The problem here is a patchwork surface. The target presents helices crowded with acidic side chains, dotted with lysines and polar groups, and broken by small greasy patches of leucine, isoleucine and methionine. A binder has to answer the charge without burying any of it unpaired, and cover the grease without leaving gaps.

The target is the nucleotide exchange factor GrpE from Nitrososphaeria, possibly one domain of it. GrpE proteins help Hsp70 chaperones exchange ADP for ATP. The binder is an antibody Fv. H: marks its heavy chain and L: its light chain, and residues are numbered sequentially along each chain shown.

Target sequence: MTYEDLIHDSITFFENAQKRTMEKIEQTERESTKLQLNKELEAFEHLKGYWNQEKLRLELNKKYSSS

Starting binder: VH: QVQLQESGPGLVKPSQTLSLTCSFSGFSFSKSLSRLGWIRQPSGKGLEWLAHINMAGLPRYNPSLKSRLTISKDTSKNQVSLKITSVTAADTAVYFCARLDLSGYKYDDWGQGTLVTVSS VL: DIQMTQSTSSLSASVGDRVTITCRASQDIGFRLSWYQQKPGKAVKLLIYYAVKLQSGVPSRFSGSGSGTDYTLTISSLQQEDFATYFCLQVQDYQFTFGQGTKLEIK

Here is the predicted structure of the unmutated complex.
């Protein structure tokens, strides 16, 4: 597994987790459960943001290495 | 295309509640991770973030103003609203609605802003 | 809390000049920075996101650079329509910190 593979798999994992959480929010009527699911959704979004930053760092490293 | 339109009272008297509405179109709020939020700019000053809300209704507020702010959504009308209680002259500003992409750390789209003046 | 400093509040330049505007963060913000253009009476426009990526529809004369705490917006050949105020925004853990803005005046 390359670091590029790890970045890709991590982003995909959190994207899928967000999709599932959004579906649960859609199916839920209790407000306290919706609030908890929304906190989980935010956590996944934050973690995906971390891996998007790593993706960018890798892209910039390749650009500078090939120049 | 994404459109955001602010609507506000123009003039508000001190101690009253300021109510703002953002009407949006051109994207699916229910199928996106976008947030809609409010940013203000007093004349000749910098921008100040006020609040945002996601599609499921989770609000976030600027901590220094949180006691005076209420953000809400009405998805059936494609609207997000902000209330600011107990206004003073310091609340005189242009108020912007903007679409936040939190994982991209950016505001993709902004409305043109609406001026609100707090004056006796 | 993260602070953003735009040390230059006003900058004068001529059409055709290369202009740079800098934002400095109080700690490493890991490319969580975006650049905006503000003109009186107009909607604010996103120019650069992830510190270095050009937003769709923005002229290629705009570019972003930097990492860690120091970030720069560059206009490679200034045009008449580039008269505006430019500011950066940092977003981390729901801290929204705007730079104070740099007014670009064209001679």
């Amino acid at each position: 597994m390359t670091y590029e593979d790890l970045i890709h798999d991590s982003i995909t994992f959190f994207e899928n987790a967000q999709k599932r959480t959004m579906e649960k929010i859609e199916q839920t009527e209790r407000e306290s459960t919706k609030l908890q699911l929304n906190k989980e959704l935010e956590a996944f979004e934050h973690l995906k943001g971390y891996w998007n930053q790593e993706k960018l760092r890798l892209e910039l490293n390749k650009k500078y290495s090939s120049s | 295309q994404v459109q955001l339109q602010e609507s506000g009272p123009g003039l508000v008297k001190p101690s009253q509640t300021l109510s703002l509405t953002c009407s949006f179109s051109g994207f699916s709020f229910s199928k996106s991770l976008s947030r809609l939020g409010w940013i203000r700019q007093p004349s000749g000053k910098g921008l100040e973030w006020l609040a945002h809300i996601n599609m499921a209704g989770l609000p976030r507020y600027n901590p220094s103003l949180k006691s005076r702010l209420t953000i809400s959504k009405d998805t059936s009308k494609n609207q997000v609203s902000l209330k600011i209680t107990s206004v003073t002259a310091a609340d005189t500003a242009v108020y912007f609605c903007a679409r936040l992409d939190l994982s991209g750390y950016k505001y993709d789209d902004w409305g043109q802003g609406t001026l609100v003046t707090v004056s006796s | 809390d993260i602070q953003m400093t735009q040390s230059t509040s006003s900058l004068s330049a001529s059409v055709g000049d290369r202009v740079t505007i800098t934002c400095r963060a109080s700690q490493d913000i890991g490319f969580r920075l975006s650049w905006y253009q503000q003109k009186p009476g107009k909607a604010v426009k996103l120019l650069i996101y992830y510190a270095v990526k050009l937003q769709s529809g923005v002229p290629s004369r705009f570019s972003g650079s930097g990492s860690g705490t120091d970030y720069t917006l560059t206009i490679s050949s200034l045009q008449q329509e580039d008269f505006a105020t430019y500011f950066c925004l940092q977003v981390q853990d729901y801290q929204f910190t705007f730079g104070q803005g740099t007014k670009l005046e064209i001679k």

All structures and outcomes below are computed by a structure prediction model, and no experiment has confirmed them. Each trial edits the parent, meaning the best design so far, and an edit is carried forward only if the parent is replaced.

Does H:Asn54→Arg improve complementarity at the interface with the target? In the parent, H:Asn54 sits in CDR-H2 and hydrogen-bonds to target Asn38. No, predicted binding is about unchanged, and the parent stays. The binder shifts its pose: Arg54 now packs on target Met22 and Leu41 and forms a salt bridge with Glu45. In exchange, H:Arg35 loses its salt bridge with target Glu42, and H:Leu58 no longer packs on that residue. The new charge pair is probably offset by what the shift gives up.

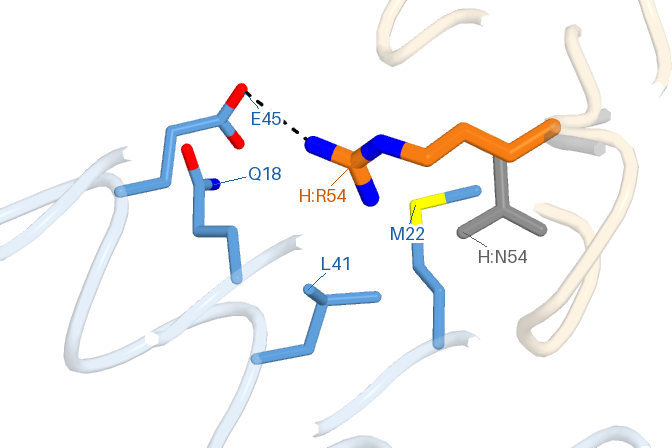
H:Asn54→Arg near target Gln18, Met22, Leu41 and Glu45, with the old side chain in gray, the new one in orange and the target in blue. Only one of the repeated predictions is pictured each time, with dashes for its possible hydrogen bonds; the text follows the consensus of the predictions, so the two can differ.

How would you categorise H:Leu33→His/H:Arg60→Leu/H:Tyr105→Leu: affinity-enhancing, affinity-reducing or affinity-neutral? Leu33, in CDR-H1, packs on target Gln18, Met22 and Leu41. Arg60, in CDR-H2, forms a salt bridge with target Glu42, and Tyr105, in CDR-H3, packs on target Gly49. The prediction is affinity-reducing, so the parent stays. None of the three new side chains is placed reliably. Leu60 cannot pair with an acid as Arg60 did, which may contribute, but the trial does not divide the blame.

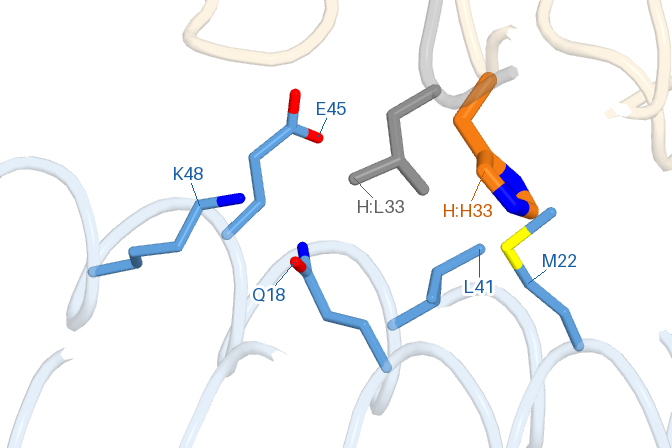
H:Leu33→His, shown with target Gln18, Met22, Leu41, Glu45 and Lys48.

Is H:Gly104→Glu/L:Val52→Ile an upgrade over the parent for binding? H:Gly104, in CDR-H3, has no steady contact with the target, while L:Val52, in CDR-L2, packs on target Leu56. No, it's a predicted sideways move, and the parent stays. Glu104 also finds no steady partner. Ile52 keeps Leu56 and adds target Leu60, a natural match of grease with grease, yet the extra contact brings no visible gain in this pairing.

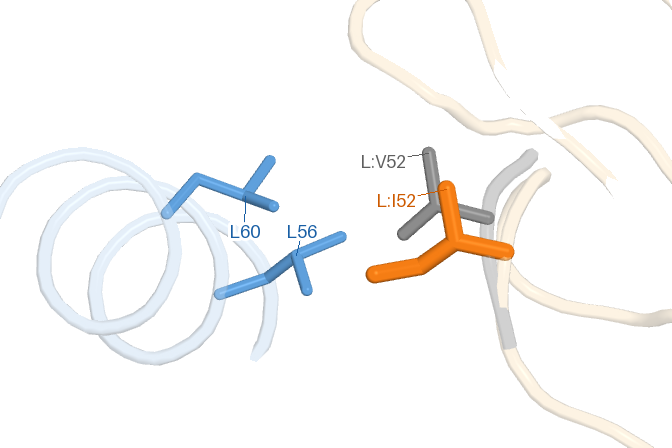
L:Val52→Ile beside target Leu56 and Leu60.

Does H:Ala56→Tyr give the interface a better fit? Ala56 is a small CDR-H2 residue that packs on target Asn38. No, predicted binding worsens, and the parent stays. The model does not settle on a position for Tyr56, so there are no new contacts to read. Size is the likeliest problem: a bulky ring replaces a single methyl group.

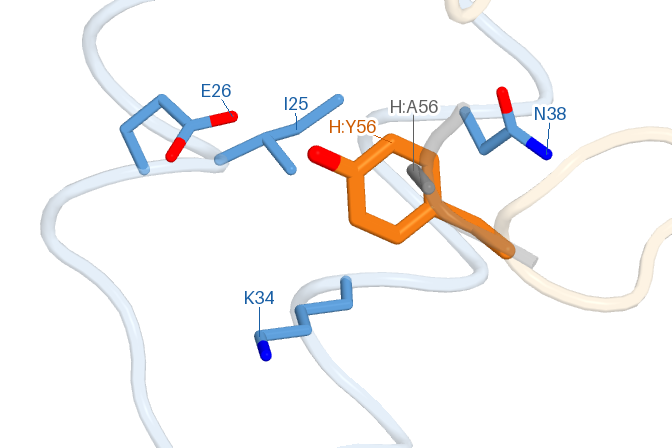
H:Ala56→Tyr, with target Ile25, Glu26, Lys34 and Asn38 drawn.

Enhancing, reducing or neutral: where does H:Asn54→Tyr/H:Ala56→Pro belong? In the parent, Asn54 hydrogen-bonds to target Asn38, and Ala56 packs on the same residue. It is predicted to be affinity-reducing, and the parent stays. Neither new residue has a dependable placement. Proline is rigid and may disturb the loop, but with Tyr54 arriving alongside it, the cause stays open.

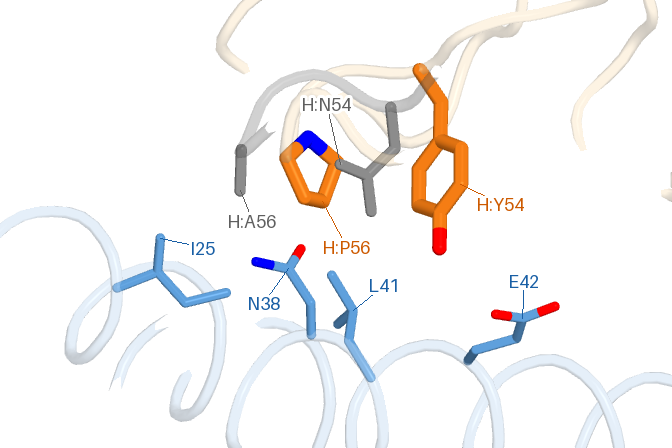
H:Asn54→Tyr and H:Ala56→Pro, with target Ile25, Asn38, Leu41 and Glu42.

Would H:Leu102→Ile/H:Tyr105→Leu be an upgrade over the parent? Both positions lie in CDR-H3, where Leu102 packs on target Glu45 and Tyr105 on target Gly49. No, the model calls it a downgrade, and the parent stays. Both replacements are left in uncertain positions. Leu102→Ile is a mild change, whereas Tyr105→Leu removes an aromatic ring and its hydroxyl. The second may matter more, though the trial cannot show it.

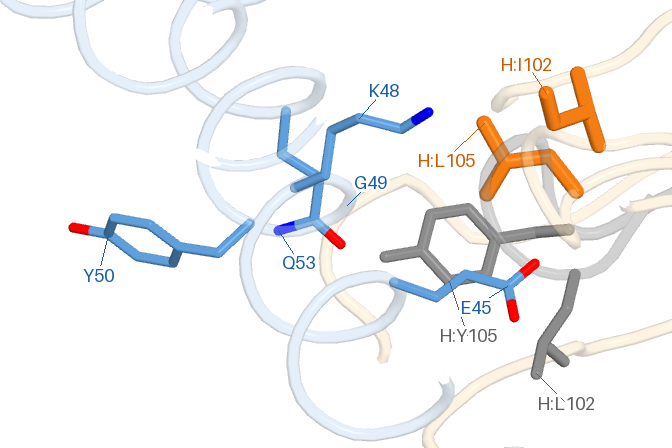
H:Leu102→Ile and H:Tyr105→Leu near target Glu45, Lys48, Gly49, Tyr50 and Gln53.

Can H:Ala56→Pro/H:Leu58→Thr/H:Tyr105→Leu improve complementarity? Ala56 packs on target Asn38, Leu58 on target Asn38 and Glu42, and Tyr105 on target Gly49. No, binding is predicted to worsen, and the parent stays. No new contact can be read with confidence. Thr58 offers less greasy surface than leucine, a plausible part of the loss, but three edits move together.

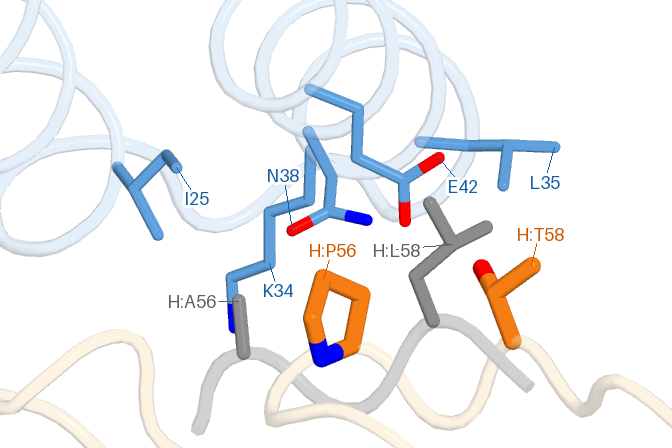
H:Ala56→Pro and H:Leu58→Thr, with target Ile25, Lys34, Leu35, Asn38 and Glu42.

How does H:Asn54→Arg/L:Arg32→Phe/L:Tyr50→Phe rate: affinity-enhancing, reducing or neutral? H:Asn54 hydrogen-bonds to target Asn38. L:Arg32, in CDR-L1, hydrogen-bonds to and packs on target Gln53, while L:Tyr50, in CDR-L2, hydrogen-bonds to target Asn52 and packs on Asn52 and Leu56. It is predicted to be strongly affinity-enhancing, and this design becomes the parent.

The pose shifts again. Arg54 packs on target Leu41 and forms a salt bridge with Glu45. Phe32 packs on target Gly49 and Gln53, and Phe50 on Asn52, Gln53 and Leu56. H:Tyr105 gains a hydrogen bond to target Asn52 and packs on it. Arg54 alone made little difference earlier, so the gain seems to need one or both phenylalanines, perhaps through their added greasy surface.

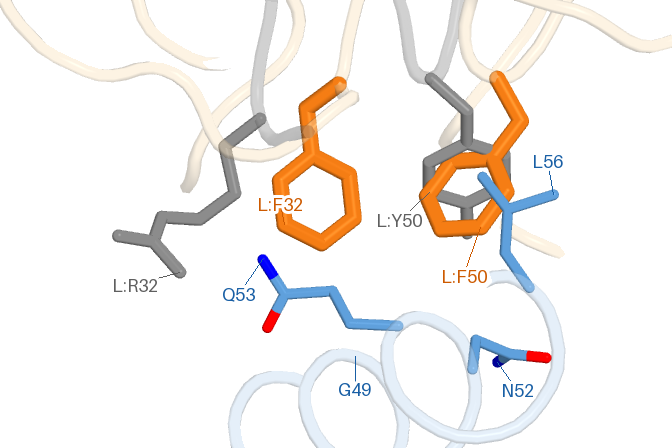
L:Arg32→Phe and L:Tyr50→Phe against target Gly49, Asn52, Gln53 and Leu56.

Is L:Gly30→Thr/L:Phe31→Val/L:Phe50→Glu an upgrade over the new parent? The backbone of Gly30 hydrogen-bonds to target Gln53. Phe31 packs on target Leu56 and Leu60, and Phe50 on Asn52, Gln53 and Leu56. No, it's a large predicted downgrade, and the parent stays. The model gives no trustworthy position for any of the new residues. Glu50 would put a negative charge where an aromatic ring had covered a leucine, a likely contributor among three.

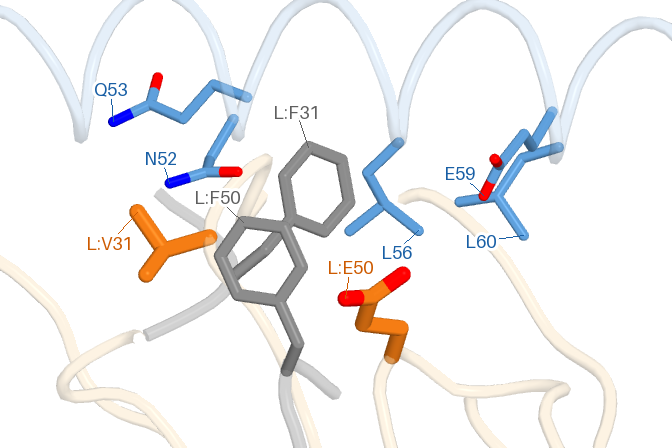
L:Phe31→Val and L:Phe50→Glu, with target Asn52, Gln53, Leu56, Glu59 and Leu60.

Does H:Gly57→Phe/H:Leu58→Tyr/L:Lys53→Val make a better match to the target? H:Gly57 only grazes target Ile25 and Asn38. H:Leu58 packs on target Leu35 and Asn38, and its backbone hydrogen-bonds to Asn38. L:Lys53 forms a salt bridge with target Glu59. No, predicted binding worsens greatly, and the parent stays.

Tyr58 actually gains contacts, packing on target Leu35, Asn38, Lys39 and Glu42 and hydrogen-bonding to Glu42. Phe57 finds no steady contact, and Val53 merely brushes Leu56. H:Tyr105 loses both its hydrogen bond to target Asn52 and its packing there. Uncharged Val53 cannot replace the salt bridge to Glu59, which may be part of the cost.

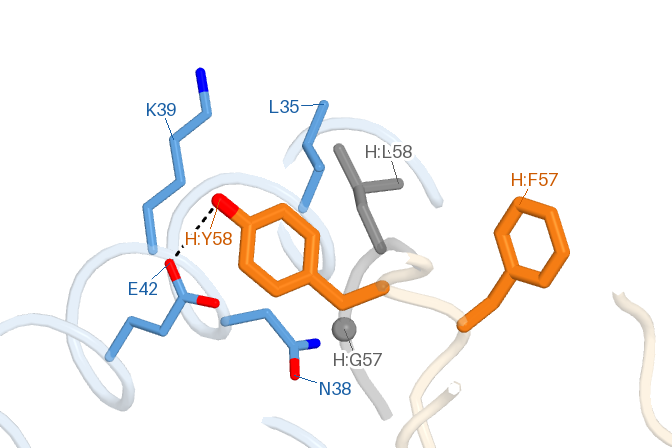
H:Gly57→Phe and H:Leu58→Tyr near target Leu35, Asn38, Lys39 and Glu42.

What category fits L:Phe50→Ile/L:Asp93→Leu: affinity-enhancing, reducing or neutral? Phe50 packs on target Asn52, Gln53 and Leu56, while Asp93, in CDR-L3, makes only slight contact with target His46. The prediction is strongly affinity-reducing, and the parent stays. Neither replacement is confidently placed. Isoleucine is greasy but lacks the flat aromatic ring, so the loss of Phe50 is a reasonable suspect, though not an isolated one.

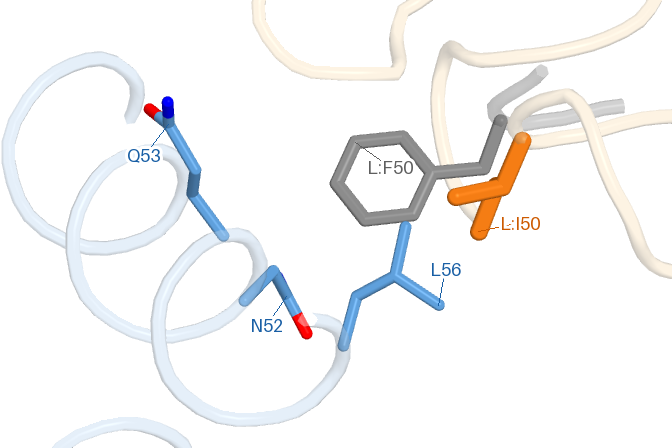
L:Phe50→Ile, with target Asn52, Gln53 and Leu56.

Is H:Tyr105→Phe an upgrade for binding? This edit removes just one hydroxyl group. In the parent, Tyr105 hydrogen-bonds to target Asn52 and packs on it. No, it's a large predicted downgrade, and the parent stays. Phe105 has no clear placement. Phenylalanine keeps the ring but cannot make the side-chain hydrogen bond, which probably explains at least some of the loss.

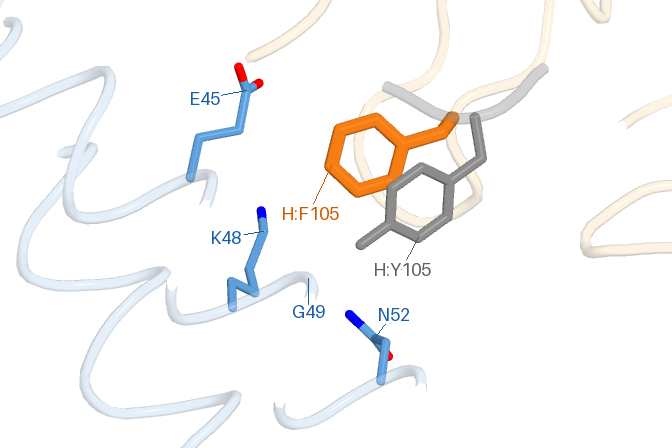
H:Tyr105→Phe, with target Glu45, Lys48, Gly49 and Asn52.

Is complementarity improved by H:Ala56→Pro/H:Leu58→Ser/L:Val52→Leu? H:Ala56 now packs on target Met22. H:Leu58 packs on target Leu35 and Asn38, with a backbone hydrogen bond to Asn38, and L:Val52 packs on target Leu56. No, binding is predicted to worsen by a wide margin, and the parent stays. All three new side chains are poorly resolved. Serine is small and polar, a weak substitute for leucine beside Leu35, but the loss cannot be pinned on it alone.

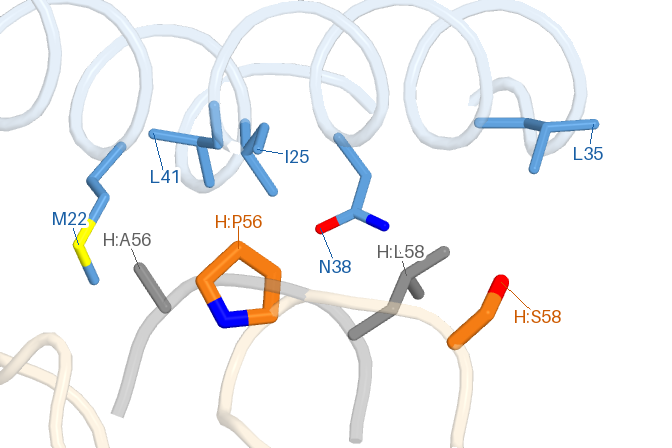
H:Ala56→Pro and H:Leu58→Ser, shown with target Met22, Ile25, Leu35, Asn38 and Leu41.

Affinity-enhancing, reducing or neutral: which suits H:Ser103→Asn? Ser103, in CDR-H3, has no steady contact with the target in the parent. The prediction is affinity-enhancing, and the design with Asn103 becomes the parent. Asn103 hydrogen-bonds to target Lys48. Its longer polar side chain probably gives an idle position a partner, and because this edit stands alone, the predicted gain belongs to it.

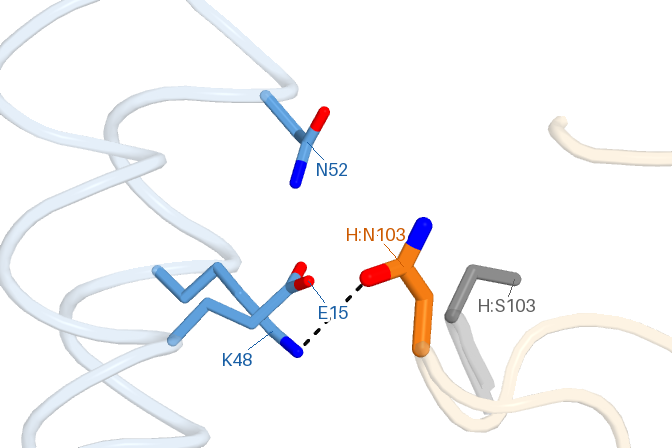
H:Ser103→Asn near target Glu15, Lys48 and Asn52.

Does H:Leu33→Ser/H:Arg60→Leu/L:Phe50→Trp improve on the parent? H:Leu33 packs on target Glu15, Gln18, Lys19 and Met22. H:Arg60 forms a salt bridge with target Glu42, and L:Phe50 packs on target Asn52, Gln53 and Leu56. No, it's a steep predicted downgrade, and the parent stays. The placements of all three new residues are unreliable. Losing the positive charge opposite Glu42 is one plausible cost, but the edits remain entangled.

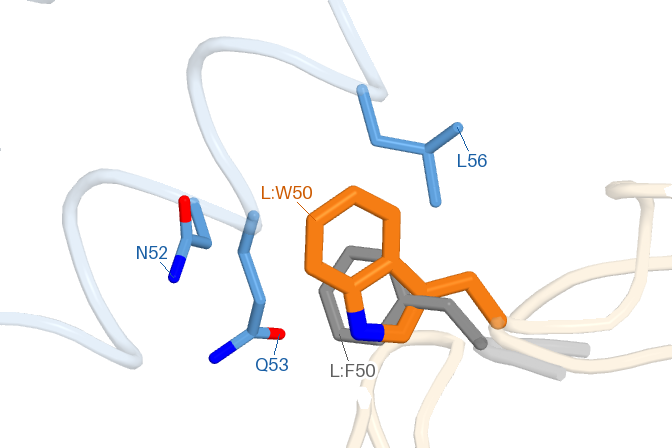
L:Phe50→Trp beside target Asn52, Gln53 and Leu56.

Does H:Ala56→Asp improve complementarity at the interface? Ala56 packs on target Met22 and Glu26. No, binding is predicted to worsen greatly, and the parent stays. Asp56 packs on target Ile25, and its backbone hydrogen-bonds to Asn38. Meanwhile H:Arg54 stops packing on target Met22, and H:Leu58 loses both its packing and its backbone hydrogen bond to Asn38. A negative charge is likely to be unwelcome on a surface this rich in glutamate.

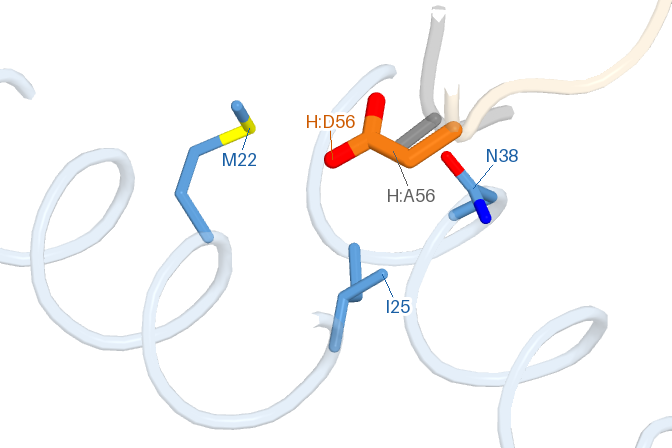
H:Ala56→Asp, with target Met22, Ile25 and Asn38.

Into which category does H:Tyr105→Trp/L:Tyr94→Ile fall: enhancing, reducing or neutral? H:Tyr105 hydrogen-bonds to target Asn52 and packs on it. L:Tyr94, in CDR-L3, packs on target Glu42, and its side chain hydrogen-bonds to that residue's backbone. The prediction is affinity-enhancing, and this design becomes the parent.

Trp105 still packs on Asn52 but without the hydrogen bond, while Ile94 has no steady contact. H:Arg54 gains a salt bridge with target Glu42. Tryptophan's larger aromatic surface may make up for the lost hydrogen bond, something phenylalanine could not do, but the two edits are not separated.

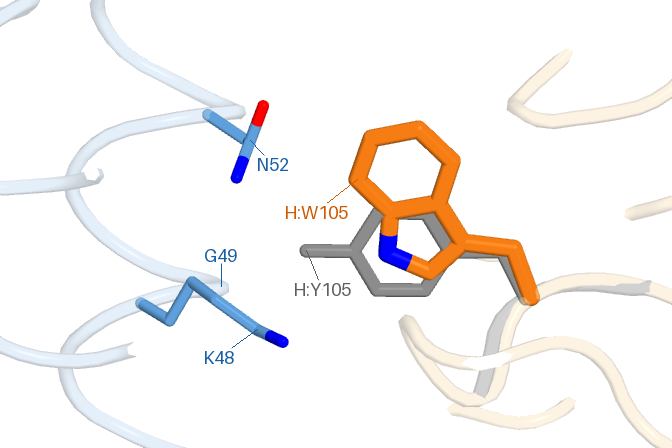
H:Tyr105→Trp, with target Lys48, Gly49 and Asn52.

Is H:Ser32→Tyr/H:Trp105→His an upgrade over this parent? Ser32, in CDR-H1, hardly meets target Met22, and Trp105 packs on target Asn52. No, it's a predicted downgrade, and the parent stays. Tyr32 does no more than Ser32 did, and His105 still packs on Asn52. Elsewhere, H:Arg54 loses its salt bridge with target Glu42, and H:Asn103 its hydrogen bond to Lys48. Histidine's smaller ring may hold this region less well, although Ser32→Tyr could also contribute.

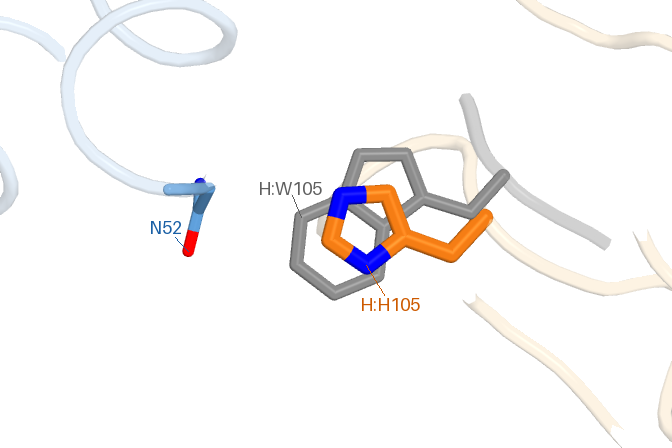
H:Trp105→His beside target Asn52.

The overall best is therefore the design that entered this comparison as the parent. It carries H:Asn54→Arg, H:Ser103→Asn, H:Tyr105→Trp, L:Arg32→Phe, L:Tyr50→Phe and L:Tyr94→Ile, and its predicted binding is far better than the starting design's.

Final binder: VH: QVQLQESGPGLVKPSQTLSLTCSFSGFSFSKSLSRLGWIRQPSGKGLEWLAHIRMAGLPRYNPSLKSRLTISKDTSKNQVSLKITSVTAADTAVYFCARLDLNGWKYDDWGQGTLVTVSS VL: DIQMTQSTSSLSASVGDRVTITCRASQDIGFFLSWYQQKPGKAVKLLIYFAVKLQSGVPSRFSGSGSGTDYTLTISSLQQEDFATYFCLQVQDIQFTFGQGTKLEIK

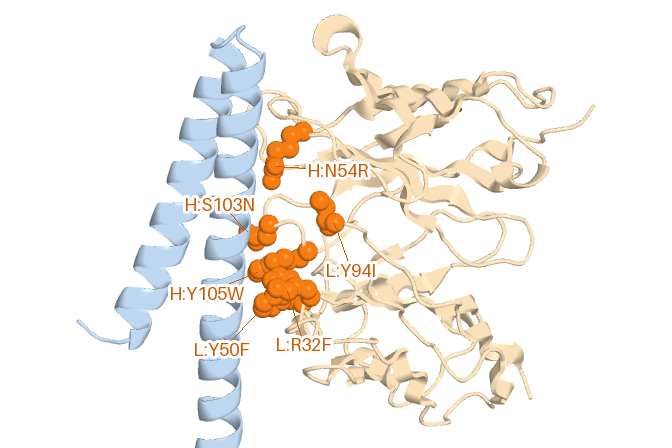
The whole final complex, with the target in pale blue, the binder in pale orange and the side chains that differ from the start as orange spheres.

So what do the predictions favor against this target? First, positive charge facing the acids. In the final model, H:Arg35 pairs with target Glu45, H:Arg60 with Glu42, H:Arg54 with both, and L:Lys53 with Glu59. Arg54 alone was neutral, so its value seems to depend on its surroundings. Arg60 and Lys53 were replaced only within losing combinations, and Arg35 was never tested.

Second, aromatic cover on the light chain. L:Phe31, L:Phe32 and L:Phe50 lie over a stretch that includes target Gly49, Gln53, Leu56 and Leu60. At position 50, glutamate, isoleucine and tryptophan all appeared in losing combinations, so phenylalanine is the safest choice, though not a proven requirement. L:Val52 also covers Leu56, and enlarging it to isoleucine brought no gain.

Third, care with size in the heavy chain. Keep H:56 small and uncharged: tyrosine and aspartate each failed alone, and proline failed in every combination that included it. Keep H:33 and H:58 as leucine, since every polar replacement there came in a losing set. H:105 favors tryptophan, or tyrosine with its hydrogen bond. Phenylalanine failed alone, while leucine and histidine failed in company.

Finally, give idle polar positions a partner, as H:Asn103 does with target Lys48. Avoid adding negative charge near the glutamates, and don't judge an edit by its number of contacts: H:Tyr58 gained several in a design that was predicted to bind far worse.